Nanobody substitutions against a Deinococcus STAS-like domain-containing protein

Target sequence: MMMSKVYSKMDFFTLKIAEFLGTEICISQSDGEKVFKEIYSRFQRNERVNLSFANVKFLISAFLNPSLGMLYKYYTPEYLNENLKLSEIAPSQMAMVKEVLRNAKEYYNDQQKAMRDLEDAEESI

Starting nanobody, numbered sequentially like the target: DVQLQASGGGSVQAGGSLRLSCVASQNIFSIEVMGWYRQVPGSQRERVALIQEADVYYAGSVEGRFTISRDNAKNSIYLQMNNLKPEDSAVYYCRAYNDGSYWGQGTQVTVSS

Predicted complex (target, then binder):
């Protein structure tokens, strides 16, 4: 069966943050949550996402944590590396984006480790 | 926790100028964005200006007349308001964005025709 799966893996859907939100000012948690929900919804439909920062003039961690950082709660770094692309990040914004992603990855990995340690302790009884 | 103290409001004739100041209780190096909002009674606060390092934003209604600036050594931001119009009359609030957001108390600007 030449599969619909082949079509679903051809390209990334480009989500332009500024167009999607109707603003170039990305400083609110609630707007960050809207971006997360859109990315999450597309991943649930087996779509790949290119998140474009084109025309984003203001960007802070309070926006990025609930938009991108939260993805590490639901998806492995391996999944995100394959299915999420970030593009058109201004050079002045790159360090903040990288730091937020690194911190989120570490934070959720530590939570997963704590859950395994608790489960291992219960099994040793 | 950031406390913000806004000052510099007052009454002025149309075409006049005022300069607002906002002093932060903490070192503002860690504050990513600061700005000014204004509110007319019965309306929501509207964004007037933002500053992030050297990058600035202005509402269309004030662009070319207002200038936001930041002085990290004084833990302060400023709003220079020139060519004031009666529709600029409002309570002006400064705001700081970090892990959350913090508001200053308002300072009244009244522009008479």

All structures and effects here were computed, not measured, with each effect obtained by comparing predicted interfaces.

1. In the D55->H mutant, altered in CDR2, predicted recognition of the target was essentially intact. The starting nanobody, which served as the parent, could not be placed reliably on the target, so D55 had no contacts to compare. H55 only grazed target F58 and S92, and the substitution was not kept.

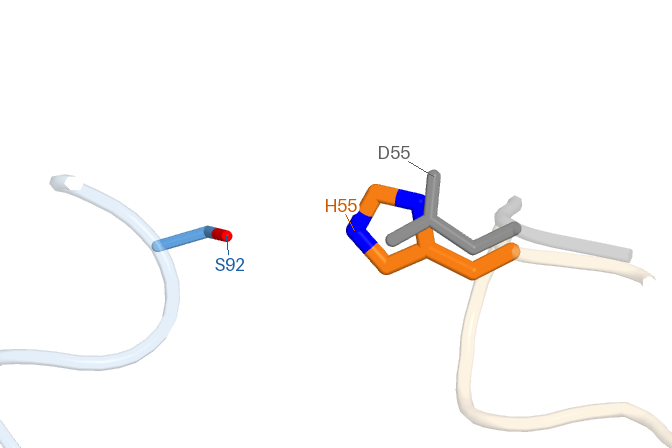
D55->H near target S92, with the old side chain in gray, the new one in orange and target residues in blue. In every panel, a dashed line is a polar contact in that particular model; a bond that most other predictions lack is treated as absent in the text.

2. Q52->V, also in CDR2, was expected to weaken the complex. It exchanged an amide able to form hydrogen bonds for a short, branched hydrocarbon. Neither parent nor mutant had a dependable binding mode, so no particular contact could be blamed.

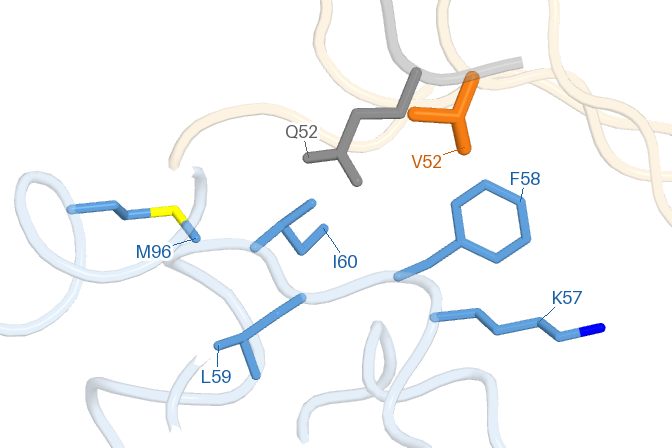
Q52->V with target K57, F58, L59, I60 and M96.

3. The predicted affinity of the L50->D mutant came out behind the parent's. A hydrophobic CDR2 side chain became a carboxylate, which is costly to bury, but the placement remained too uncertain to show whether that was the cause.

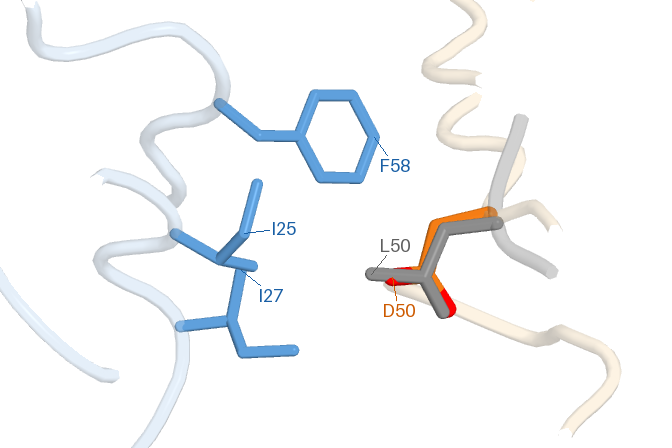
L50->D with target I25, I27 and F58.

4. The E32->K mutant was modelled as a weaker binder than the parent. The substitution reversed a charge in CDR1 and yielded no trustworthy complex from which to read an explanation.

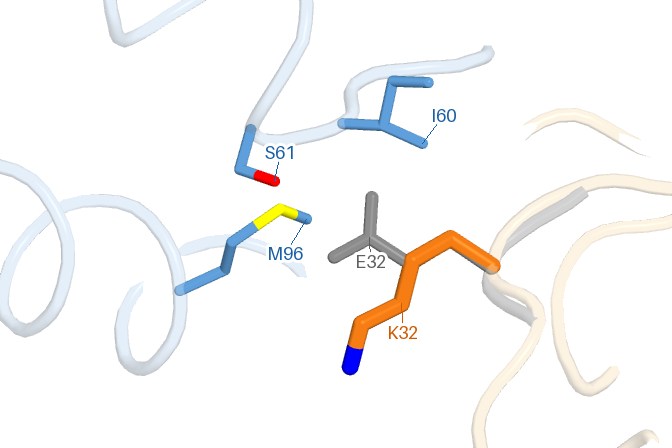
E32->K with target I60, S61 and M96.

5. With Y57->K in the binder's CDR2, predicted recognition was poorer. An aromatic ring gave way to a flexible, positively charged chain, and the nanobody's position on the target stayed unresolved.

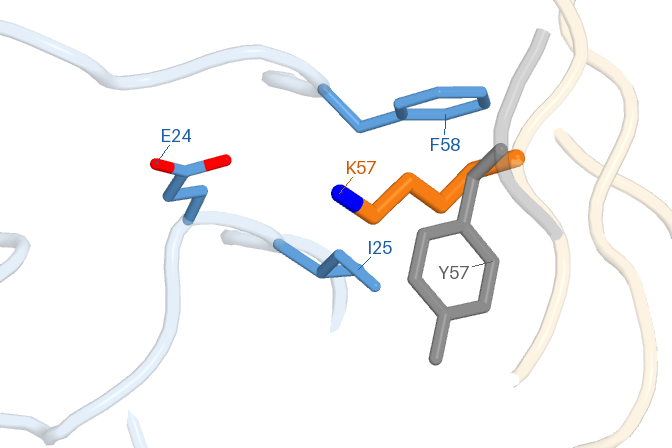
Binder Y57->K with target E24, I25 and F58.

6. Together, E32->R, E53->Y and D99->K were expected to weaken the complex. They removed one acidic residue from each CDR and made the binder considerably more positive. No reliable binding mode emerged, and their individual effects could not be separated.

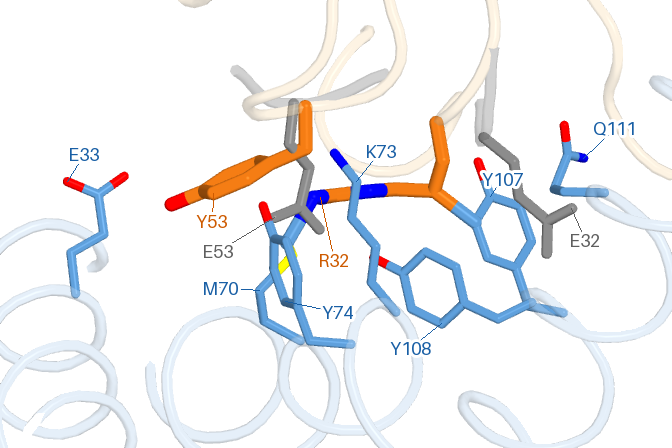
E32->R and E53->Y, with the old binder laid onto the new pose, near target E33, M70, K73, Y74, Y107, Y108 and Q111.

7. The computed affinity of the I51->L mutant fell behind the parent's. This CDR2 substitution only moved a branch in the side chain, and with both placements uncertain, the loss went unexplained. The starting sequence remained the parent.

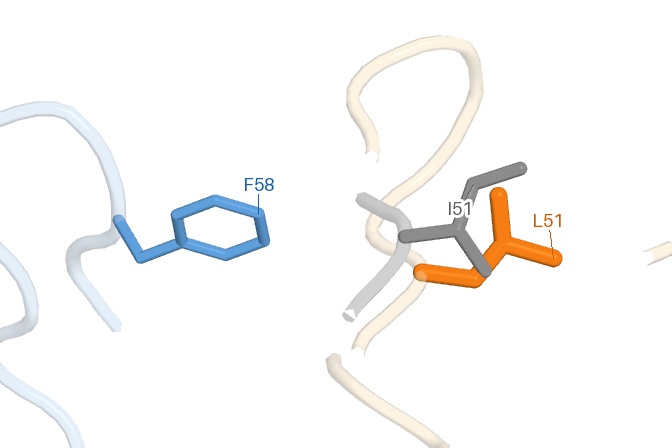
I51->L with target F58.

8. The E53->D mutant was predicted to be a stronger binder, and it became the parent. Shortening this CDR2 side chain by one methylene preserved its charge, and the nanobody now had a credible position on the target. D53 itself only brushed target S92, too little to account for the gain. The shorter residue may have helped indirectly, by letting the loop settle against the surface.

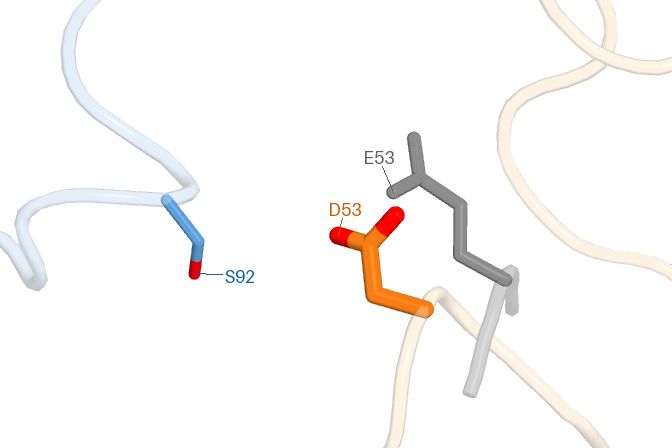
E53->D with target S92.

9. In the mutant combining F29->A, D53->E and V56->A, modelled recognition was poorer. Binder position 29, in CDR1, made no consistent target contact with either residue, and position 56, in CDR2, grazed target F58 with both. Restoring E53 removed the light touch on target S92. Elsewhere, binder E32 lost its packing against target M96, and binder N98 lost its main-chain hydrogen bond with target A62. The result agreed with a preference for aspartate at 53, though either alanine could have contributed.

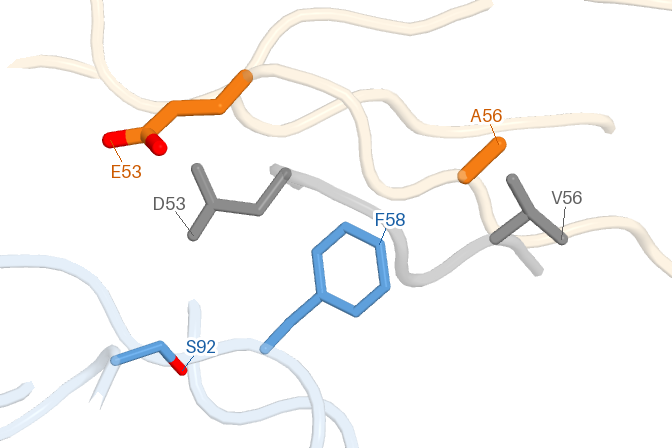
V56->A and D53->E with target F58 and S92.

10. D99->E, in CDR3, was expected to weaken the complex. D99 had lightly touched target A62, whereas E99 formed a backbone hydrogen bond with target Q29, and the binder's framework R47 gained packing against target I25. However, the binder's E32 again lost target M96, and its N98 lost the main-chain bond with target A62. The longer side chain seemed to shift the binder, trading away contacts worth more than the new ones.

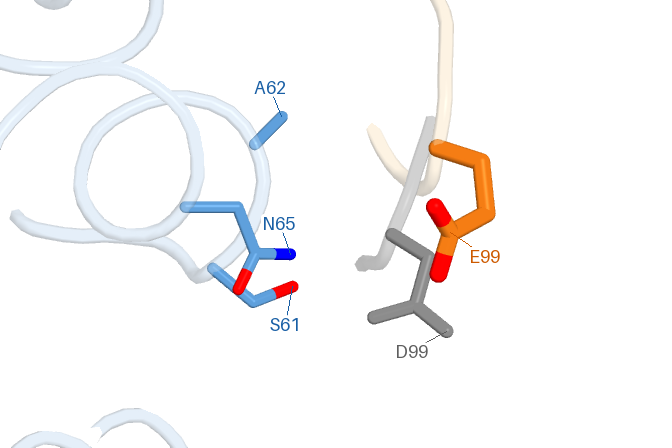
D99->E with target S61, A62 and N65.

11. The predicted affinity of the Y97->L mutant came out far ahead, making it the new parent. In CDR3, both tyrosine and leucine lay against target I27 and I60, but with leucine, binder R47 also reached target I25. A smaller, wholly nonpolar side chain probably fitted the two isoleucines better than the phenol ring and allowed the framework to come closer.

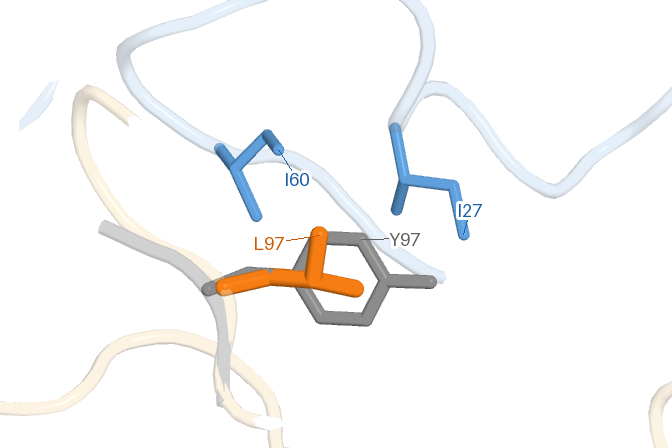
Y97->L with target I27 and I60.

12. The L50->D mutant, made this time from the parent carrying D53 and L97, was modelled as a much weaker binder. L50 had rested against target I25 and F58, and with aspartate the nanobody could no longer be placed reliably. A charge facing these hydrophobic residues would probably give up water without finding a polar partner, which could also explain the loss in mutant 3.

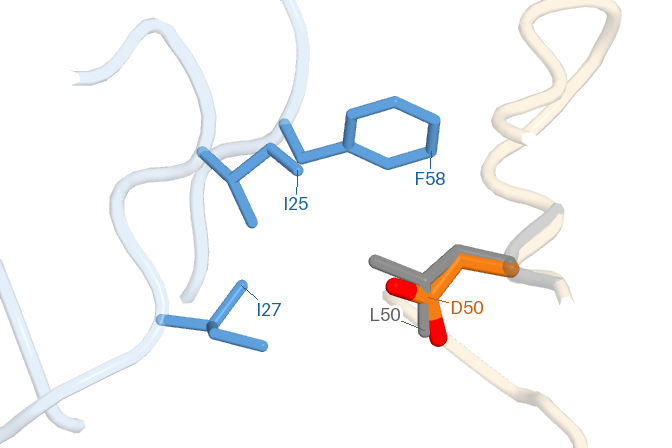
L50->D, with the mutant laid onto the earlier design's pose, near target I25, I27 and F58.

13. With V33->A, D55->H and Y57->D together, predicted recognition was better, and all three were carried forward. In CDR1, V33 had packed against target F58 and I60, while A33 only skimmed I60. Binder position 55 went from grazing target K57 and F58 to lying against both, plausibly because a histidine ring offers more surface. Binder D57 kept the tyrosine's contacts with target I25 and F58. Around them, binder L50 moved from target I25 to I27, and binder L97 lost target I27. The binder seemed to have reseated around F58, but no single substitution could be credited: D55->H alone had made little difference in the starting sequence.

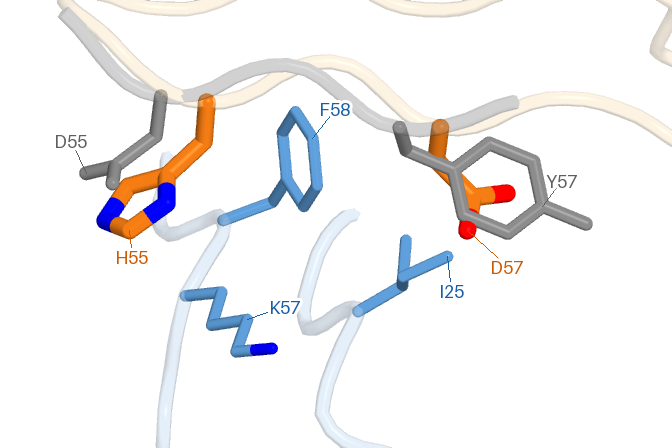
Binder Y57->D and D55->H with target I25, K57 and F58.

14. The combination of V56->I, D57->P and L97->M was expected to weaken the complex greatly. Binder I56 still just grazed target F58, P57 still met target I25 and F58, and M97 reached target I27 as well as I60. Binder A33 gained packing against target F58, while binder L50 lost target I27. These modest changes did not explain so large a drop. Proline may have strained the CDR2 backbone, but it was not tested alone.

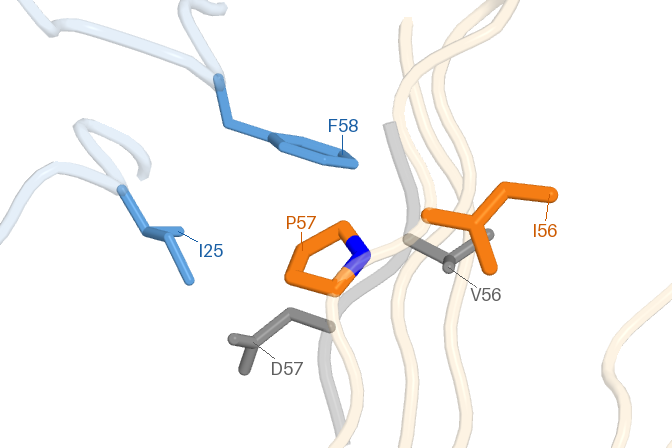
Binder D57->P and V56->I with target I25 and F58.

15. The computed affinity of the V56->R mutant came out about even with the parent's, and the parent was retained. Arginine, like valine, made only glancing contact with target F58. Tolerance of such a large, charged replacement suggested that this side chain pointed mostly toward solvent.

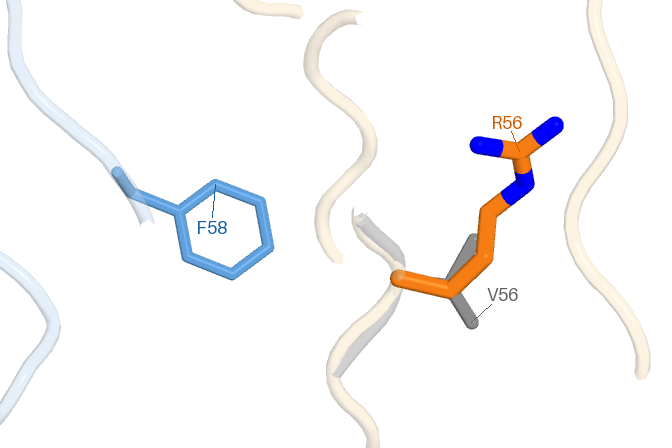
V56->R with target F58.

16. The Q52->F mutant was predicted to be a much weaker binder. Q52 had both packed against target F58 and hydrogen-bonded to the backbone of target L59, and the mutant had no dependable binding mode. Phenylalanine cannot supply that side-chain bond and may also have been too bulky. Valine, in mutant 2, likewise lacked a polar group, so the amide was probably what mattered.

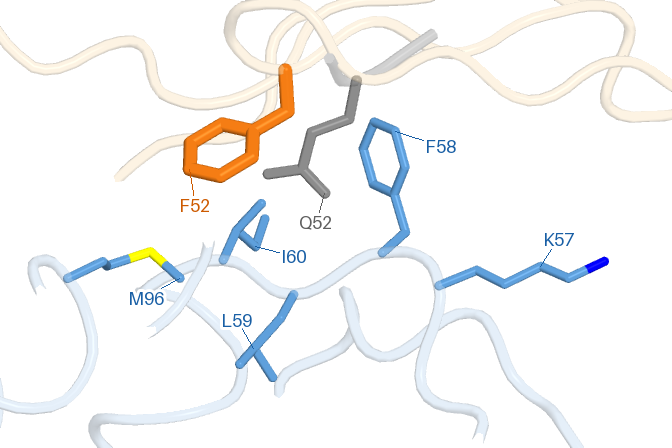
Q52->F with target K57, F58, L59, I60 and M96.

17. In the I51->F mutant, modelled recognition was poorer. Both residues only brushed target F58, and binder L97 even regained target I27, so the contacts did not explain the loss. Since leucine had also fared worse here, isoleucine may have been needed to support the shape of CDR2.

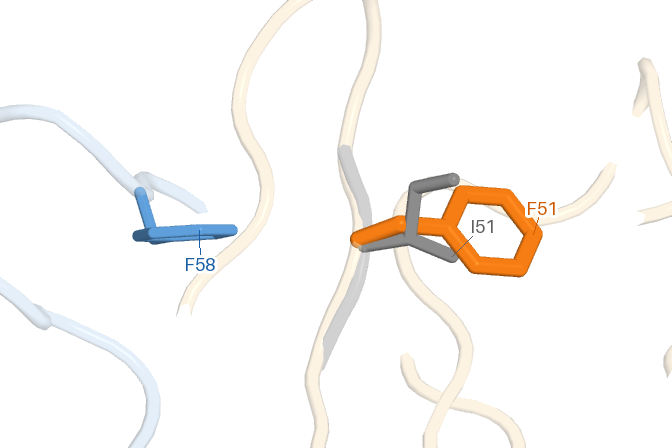
I51->F with target F58.

18. E32->R, Q52->I and D99->S together were expected to weaken the complex greatly. In the parent, binder E32 lay against target I60, S61 and M96 and hydrogen-bonded to both the side chain and backbone of S61. Binder Q52 held target F58 and L59, and binder D99 lightly touched target S61, A62 and N65. The mutant sat in a different pose. Its R32 lay against target Y74 and Y75 and hydrogen-bonded to the backbones of target Y72, Y74 and Y108. Its I52 met target A114 and M115, and its S99 had no consistent contact. Removing two polar anchors at once probably cost the original binding mode, although the blame could not be divided among the substitutions.

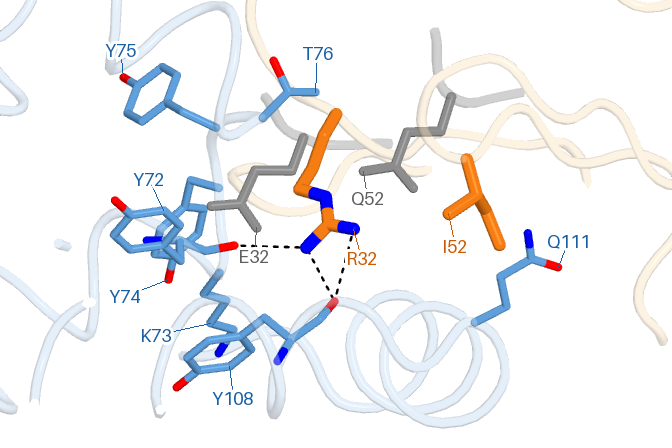
E32->R and Q52->I, with the old binder laid onto the new pose, near target Y72, K73, Y74, Y75, T76, Y108 and Q111.

The best design was mutant 13, which carried V33->A, E53->D, D55->H, Y57->D and Y97->L. It had a confidently modelled interface and was predicted to bind far better than the starting nanobody.

Final sequence: DVQLQASGGGSVQAGGSLRLSCVASQNIFSIEAMGWYRQVPGSQRERVALIQDAHVDYAGSVEGRFTISRDNAKNSIYLQMNNLKPEDSAVYYCRALNDGSYWGQGTQVTVSS

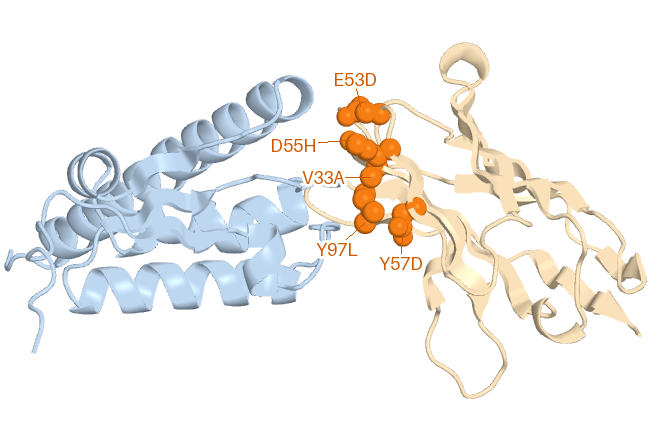
The whole final complex, with the target in pale blue, the binder in pale orange and side chains that differ from the start as orange spheres.

Overall, the predictions favored a binder that covered the target's hydrophobic loop residues I25, I27, F58 and I60 and made a few hydrogen bonds alongside them. Leucine suited binder position 50, against target I27 and F58, and position 97, against target I60, where replacing tyrosine gave the largest single gain. Binder R47 covered target I25 and I27, binder H55 met target K57 and F58, and binder D57 met target I25 and F58. H55, D57 and the small A33 were supported only as a set.

The favored polar anchors were binder Q52, bonded to the backbone of target L59, and binder E32, bonded to target S61 in a helix and resting against I60 and M96. Binder N98 added a main-chain bond to target A62, though its side chain was never varied. Aspartate was preferred to glutamate at binder positions 53 and 99, and isoleucine to leucine or phenylalanine at 51, while position 56 tolerated arginine.

The predictions argued against an acid at binder position 50, a hydrophobic replacement for Q52, and a positive charge at 32. Lysine at binder position 57 also fared worse, and proline there remained suspect. New contacts did not compensate when a mutant gave up its hold on the target's F58 to A62 stretch.